A binder for this site on the plasmid stabilization system protein from Alphaproteobacteria faces a mixed chemical problem. Two helices and a short strand present hydrophobic side chains alongside both acidic and basic ones, so a partner has to cover nonpolar surface while accommodating charges of either sign. Every structure here is a model, and every statement about binding rests on computed assessments of the interface, not on experiments.

Target sequence: MNVNFTPQAIADLGEIHIRISQFDRNAADRVLSRIRQVIEIFESFPLLGREGGVEDTREFAISGLPYTIVYRILSPSDLDILTIVHQRKLYPPQED

The starting design was a two-helix minibinder of 66 residues: NSEEEKDEEFNELVREAGSKFRELLKLLEKIEESDDPEERERLKEEYKNVEAEFTELIKKIIELRQ

Modelled complex:
Amino acid sequence: MNVNFTPQAIADLGEIHIRISQFDRNAADRVLSRIRQVIEIFESFPLLGREGGVEDTREFAISGLPYTIVYRILSPSDLDILTIVHQRKLYPPQED
Amino acid sequence: NSEEEKDEEFNELVREAGSKFRELLKLLEKIEESDDPEERERLKEEYKNVEAEFTELIKKIIELRQ
């Protein structure tokens, strides 16, 4: 499975990295290591994410982080990472 | 016209940032696999350099979006 990143996903990754690096450089590096591990998972197990709220998307919550990867399987051989979002944005609290 | 120039610049910056991101991931893998302290230090130094380049590209991308 080829894992590709859309322009939005690259921007999201960079913004997350910059934001965390301002407070904890080692944490920012660990986030990148975790994302590398998730990419490896998708190469072998692309269906591990749950079906998303938008048609033809899937969502994978990154273990230990408040971020979810939203992705789409384009073909038997191609997967696009569409965006990486904070979980609060995907599942806003109900009952405000 | 200016909007088209920004789109082309944005796409190029994203392409470059994606390349640097993949370099960072590869370096992290090499660091984790290396058993040689001198090689690990060299790889960590390279990681810091590529990380700075990645960060600069992301900052430019963010500025173009504003």
């Amino acid at each position: 499975m080829n894992v590709n990143f859309t322009p939005q996903a690259i921007a999201d990754l960079g913004e997350i990295h910059i934001r965390i690096s301002q407070f904890d450089r080692n944490a920012a590096d660990r986030v990148l290591s975790r994302i590398r591990q998730v990419i490896e998972i998708f190469e072998s197990f692309p269906l591990l994410g749950r079906e998303g709220g938008v048609e033809d998307t899937r969502e994978f919550a990154i273990s230990g982080l408040p971020y979810t990867i939203v992705y789409r399987i384009l073909s038997p051989s191609d997967l696009d990472i569409l965006t990486i979002v904070h979980q609060r944005k995907l599942y806003p609290p109900q009952e405000d | 016209n200016s909007e088209e120039e920004k789109d082309e610049e944005f796409n190029e910056l994203v392409r470059e940032a994606g390349s640097k991101f993949r370099e960072l991931l590869k370096l992290l893998e090499k660091i984790e696999e290396s058993d040689d302290p001198e090689e690990r230090e060299r790889l960590k130094e390279e990681y810091k350099n590529v990380e700075a380049e990645f960060t600069e590209l992301i900052k430019k991308i963010i500025e173009l979006r504003q």

Each variant was made from, and compared with, the best design so far, which at first was the starting design.

## Variant 1: L28D

L28D was expected to reduce affinity sharply. Binder L28, in helix 1, had rested against target L32 and S33, and the variant could not be placed reliably on the target. Aspartate is costly to remove from water and probably suited this leucine contact poorly.

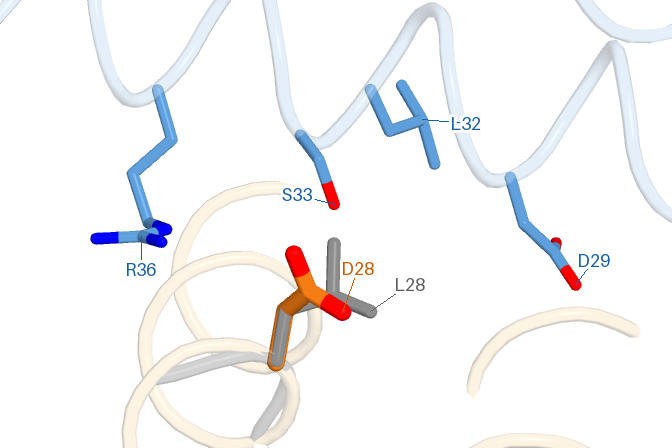
L28D is overlaid on the earlier pose near target D29, L32, S33 and R36, with the old side chain gray, the new one orange and target residues blue. The close-ups each come from a single predicted structure, whose polar contacts are dashed; only those that persist from model to model count as bonds in the text.

## Variant 2: E32D, Y47A, K59M

Together, E32D, Y47A and K59M were expected to reduce affinity greatly. Binder E32 had formed a salt bridge with target R36, Y47 had hydrogen-bonded to target D29, and K59 had only grazed target I18. No dependable binding mode emerged. Aspartate has less reach than glutamate and alanine lacks the hydroxyl, but the blame could not be apportioned.

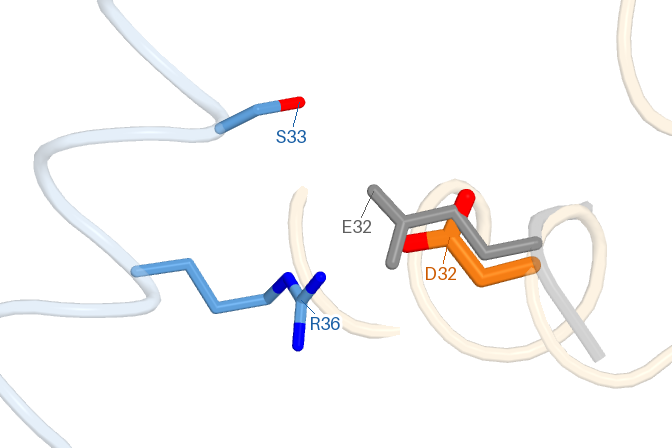
E32D is superposed on the earlier pose beside target S33 and R36.

## Variant 3: L24E, F54L, I62N

A large reduction in affinity was expected from L24E, F54L and I62N. Binder L24 had brushed target L32, F54 had covered target G14, and I62 had leaned on target E15. The variant's placement was uncertain. Glycine leaves room for a broad ring that leucine may fill less well, although the two polar replacements could equally have been responsible.

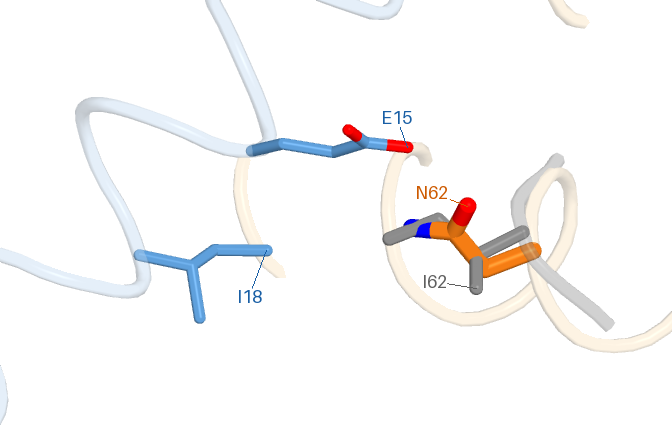
I62N is overlaid on the earlier pose with target E15 and I18.

## Variant 4: E51T, I62Y

The pair E51T and I62Y was expected to reduce affinity severely. Binder E51, in helix 2, had made a hydrogen bond to target H17 and a salt bridge with target R25, despite lying near the like-charged target D29. The complex was no longer modelled with confidence. Short, neutral threonine could not supply that salt bridge, and tyrosine may have been too bulky beside target E15.

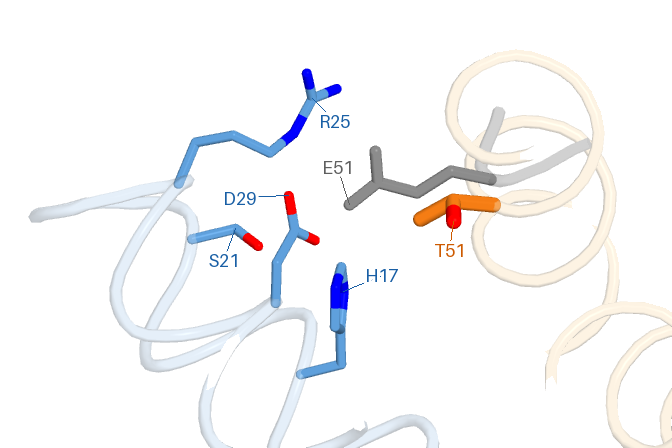
E51T is shown with target H17, S21, R25 and D29.

## Variant 5: L25M, L28D

Combining L25M with L28D was again expected to reduce affinity by a wide margin. Binder L25 had lain against target R36, and no reliable arrangement was found after the edits. Because L28D alone had a similar effect, this said little about methionine beyond its failure to compensate.

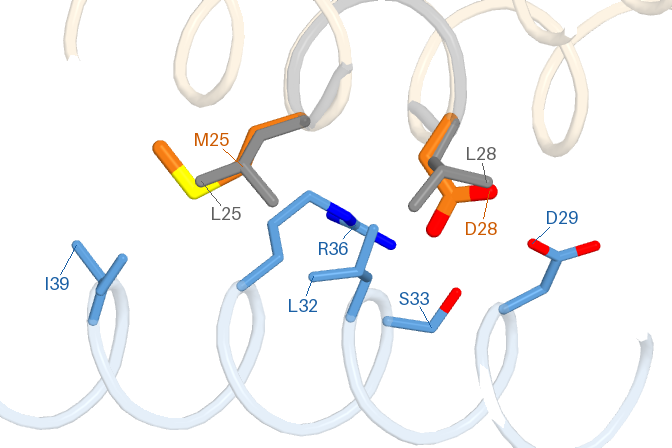
L25M and L28D are superposed on the earlier pose among target D29, L32, S33, R36 and I39.

## Variant 6: R65M

R65M was expected to reduce affinity drastically. Binder R65, near the end of helix 2, had made only glancing contact with target Q8, yet the variant had no well-defined position on the target. Methionine gives up arginine's charge and hydrogen-bond donors, but so faint a contact did not explain the size of the effect.

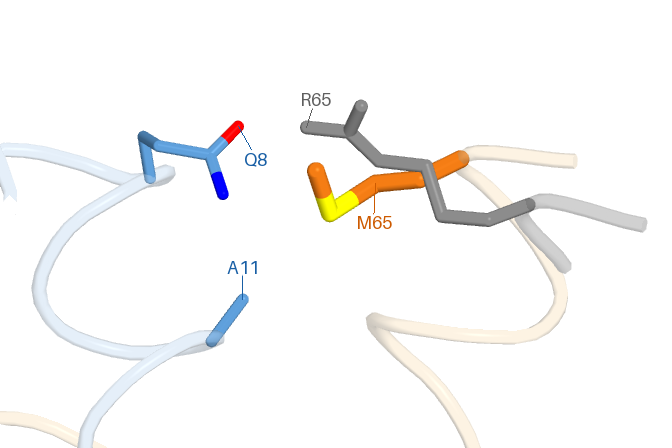
R65M appears beside target Q8 and A11.

## Variant 7: F21I, T55V, R65H

With F21I, T55V and R65H, affinity was expected to be reduced. Binder F21 had nestled among target F5, L13 and L32, while T55 had met target I18 and R65 had skimmed target Q8. The resulting pose was doubtful. Isoleucine may fill the hydrophobic patch less fully than phenylalanine, though position 65 had already proved sensitive by itself.

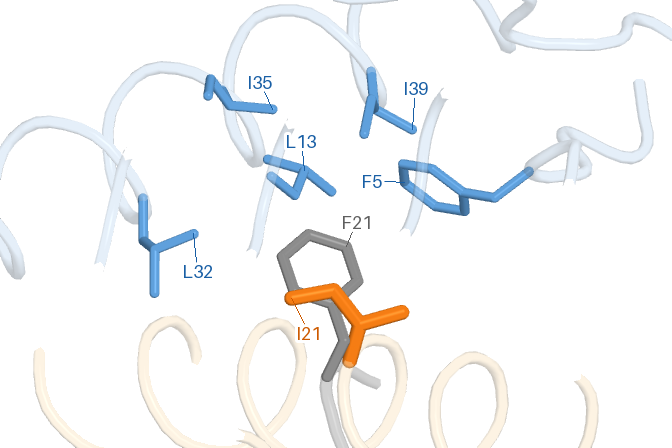
F21I is shown among target F5, L13, L32, I35 and I39.

## Variant 8: F21D, I61Y

F21D and I61Y were expected to reduce affinity substantially. Binder I61 had no consistent partner on the target, whereas the other edit exchanged the ring facing target F5, L13 and L32 for a charge. No credible complex resulted. An aspartate in such nonpolar surroundings was the likelier cause, but it was not tested alone.

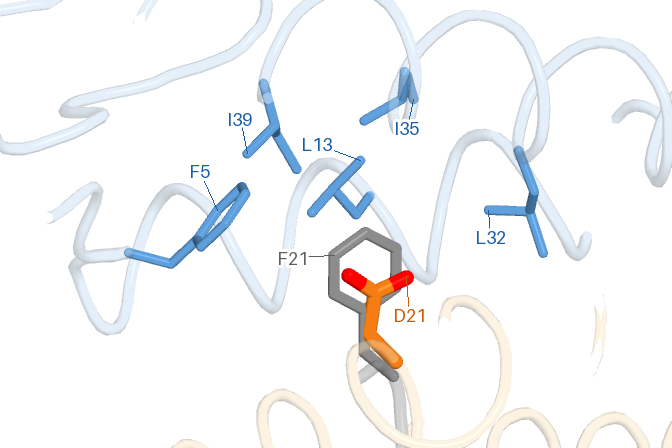
F21D is overlaid on the earlier pose with target F5, L13, L32, I35 and I39.

## Variant 9: F10M

F10M was expected to leave affinity essentially unchanged, and it was not kept. Binder F10, early in helix 1, had touched target P7, while methionine made no lasting contact. The meeting of ring and proline therefore seemed dispensable.

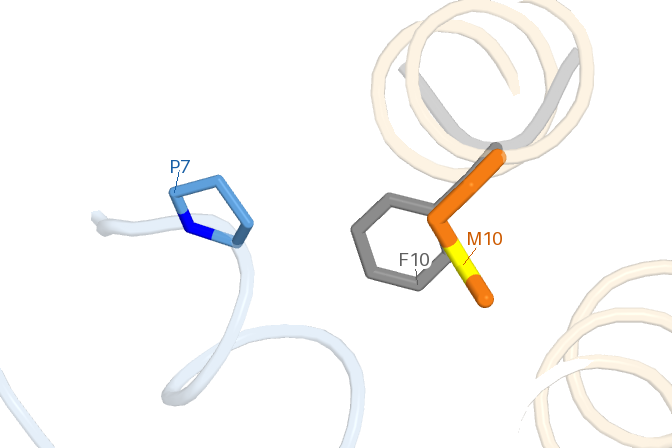
F10M is shown next to target P7.

## Variant 10: T55I

Reduced affinity was expected for T55I. Binder T55 had contacted target I18, and isoleucine reached target H17 as well. Elsewhere, binder E29 lost its contact with target R36 and its proximity to target E40. The larger side chain may have shifted the binder, so that added local contact brought no net benefit.

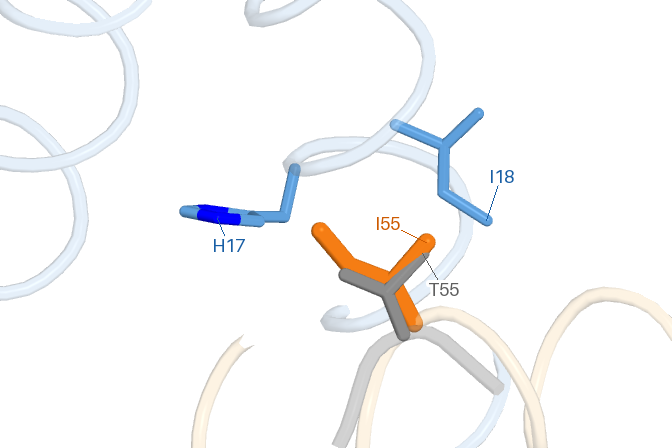
T55I appears with target H17 and I18.

## Variant 11: E51M, F54R, I58Q

The edits E51M, F54R and I58Q were expected to reduce affinity heavily. Binder I58 had fitted among target I10, G14 and I18, with F54 also over that glycine and E51 engaging target H17 and R25. The variant could not be positioned with any certainty. It reversed the chemical pattern of helix 2, putting polar groups opposite nonpolar surface and removing the acid opposite an arginine; any of these changes might have sufficed.

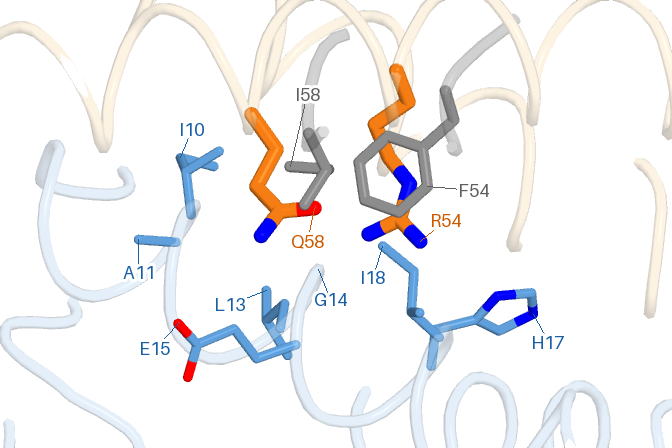
I58Q and F54R are shown with target I10, A11, L13, G14, E15, H17 and I18.

## Variant 12: A17V

A17V alone was expected to reduce affinity markedly. Binder A17, in helix 1, had just reached target I10, and with valine the binding mode became unreliable. Valine's branching might crowd the site or destabilize the helix, but the contacts did not establish a cause.

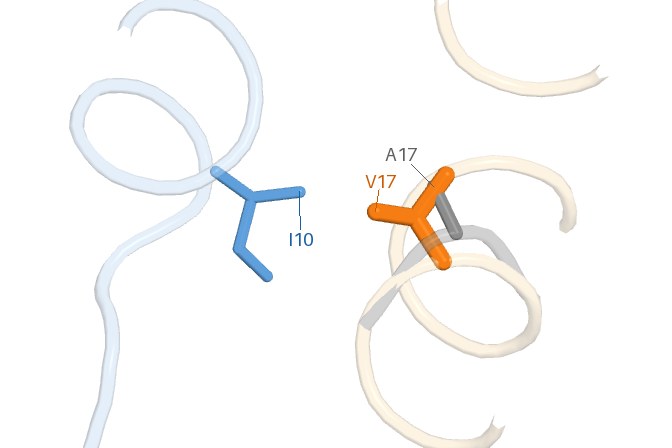
A17V is shown beside target I10.

## Variant 13: R65S

For R65S, a steep reduction in affinity was expected. The light contact between binder R65 and target Q8 gave way to an uncertain complex. Since both long, nonpolar methionine and small, polar serine fared badly, arginine's charge or far-reaching donors may have mattered, although the contacts did not show how.

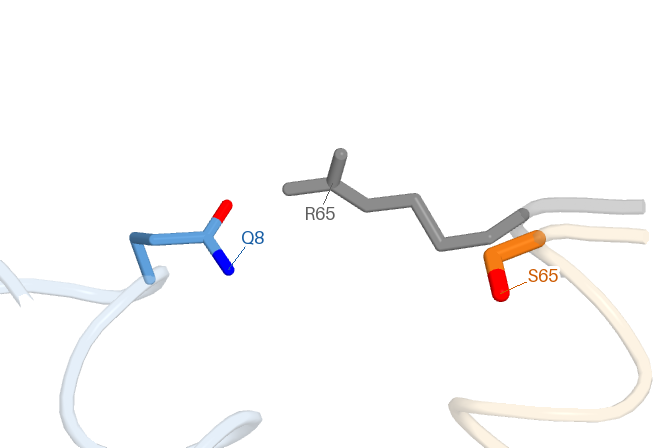
R65S appears next to target Q8.

## Variant 14: K48R

K48R was expected to enhance affinity, and this variant became the best design so far. Binder K48, in helix 2, had not engaged the target consistently. Arginine formed a salt bridge with target D29 and lay against target R25 despite their like charges, while binder F10 lost contact with target P7. The broad, flat guanidinium group can both pair with a carboxylate and stack on another arginine, which plausibly explained its advantage over lysine.

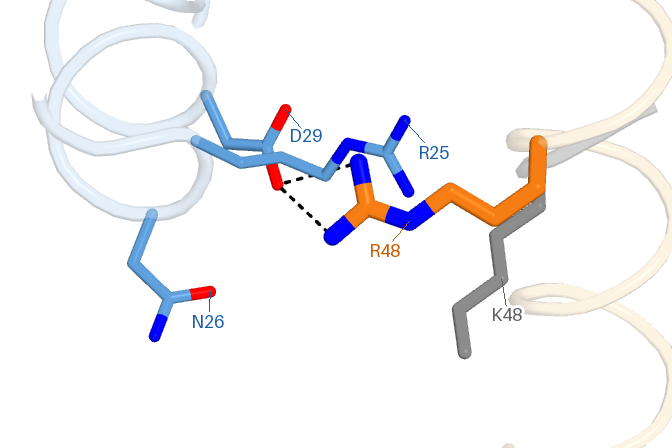
K48R is shown with target R25, N26 and D29.

## Variant 15: V14Q, Y47E, K59Q

Added to the K48R design, V14Q, Y47E and K59Q were expected to reduce affinity strongly. The glutamines preserved the contact with target P7 and the slight one with target I18, respectively. Binder E47, however, replaced a hydrogen bond to target D29 with a neighbouring negative charge, making repulsion the leading suspect. Binder F54 gained target I10, but binder E29 and R48 stopped resting against target R36 and R25, respectively.

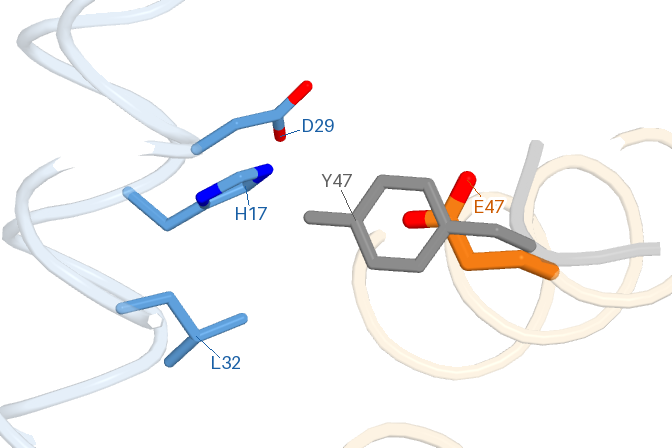
Y47E appears with target H17, D29 and L32.

## Variant 16: E29K, T55V

Enhanced affinity was expected from E29K with T55V, and both joined K48R in the best design so far. Binder E29 had lain along target R36, close to the like-charged target E40. Lysine kept the R36 contact, now between like charges, and formed a salt bridge with E40. Valine, similar in size to threonine, retained contact with target I18. The new ion pair and a better nonpolar match could each have helped.

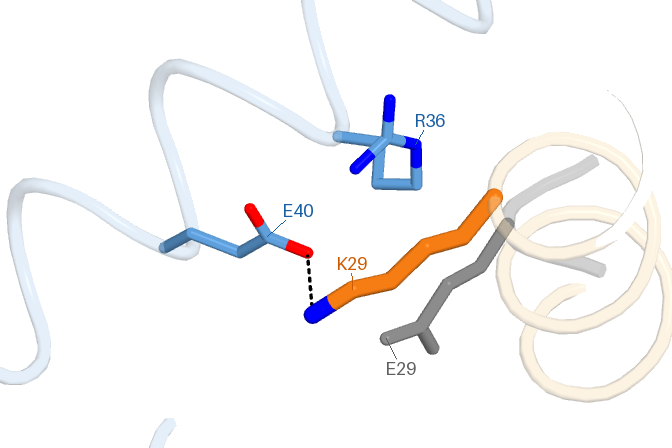
E29K is shown beside target R36 and E40.

## Variant 17: K59R

No appreciable change in affinity was expected from K59R, which was not adopted. Like lysine, arginine at this helix 2 position only grazed target I18. It found no acidic partner, which may be why the exchange that helped at position 48 did little here.

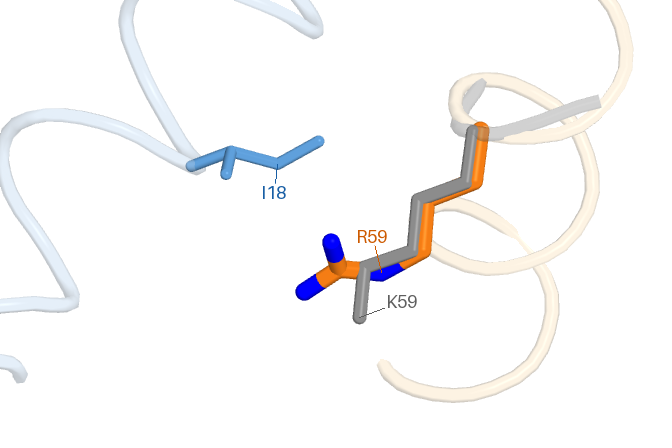
K59R appears beside target I18.

## Variant 18: G18I, K44R, I62L

G18I, K44R and I62L together were expected to enhance affinity, and all were carried forward. Binder G18 had scarcely reached target I10, whereas isoleucine settled against target F5 and I10. Binder F21 and F54 also gained contact with target I10. Binder position 44 stayed clear of any regular contact, and L62 met target E15 as isoleucine had. Filling the space left by glycine was the most plausible source of the gain, though no variant isolated it.

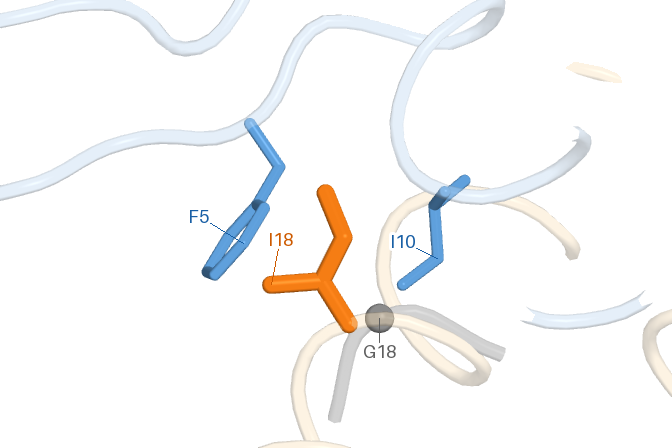
G18I is shown with target F5 and I10.

## Variant 19: V50T, K59R

V50T with K59R was expected to leave affinity about where it was, and neither edit was retained. Binder position 50 had no persistent target contact before or after, and position 59 lost its marginal touch on target I18. Both apparently lay outside the working interface.

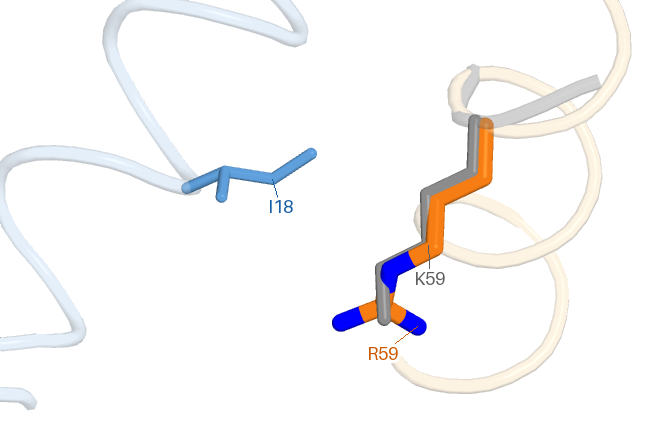
K59R is shown with target I18.

## The resulting design

The best design overall was variant 18, carrying G18I, E29K, K44R, K48R, T55V and I62L: NSEEEKDEEFNELVREAISKFRELLKLLKKIEESDDPEERERLREEYRNVEAEFVELIKKILELRQ

Its interface was modelled with confidence, and its predicted affinity was greatly enhanced over the start. In this model, binder R22 hydrogen-bonded to the backbone of target V3, binder R65 hydrogen-bonded to target Q8, and binder F10 again touched target P7.

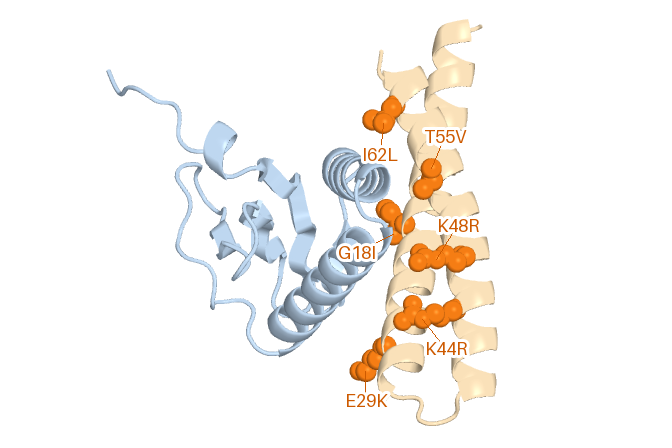
The whole final complex is shown with the target pale blue, the binder pale orange and side chains that differ from the start as orange spheres.

The predictions favored a hydrophobic centre: binder I18 and F21 against the patch of target F5, I10, L13 and L32; binder L25 and L28 over target L32; and binder F54, V55 and I58 along target I10, G14 and I18. Around it they favored matched polar partners, with binder K29 for target E40, binder E32 for target R36, binder E51 for target H17 and R25, and binder Y47 and R48 for target D29. Arginine was also preferred at binder position 65. Many of these preferences rested on combined edits or modelled contacts, while single edits directly supported A17, L28, R48 and R65.

The predictions disfavored an acid at binder position 28 and, less certainly, at 21 and 47. Added bulk was unwelcome as valine at 17 or isoleucine at 55, whereas the edits tried at binder positions 10 and 50, and arginine at 59, made little difference.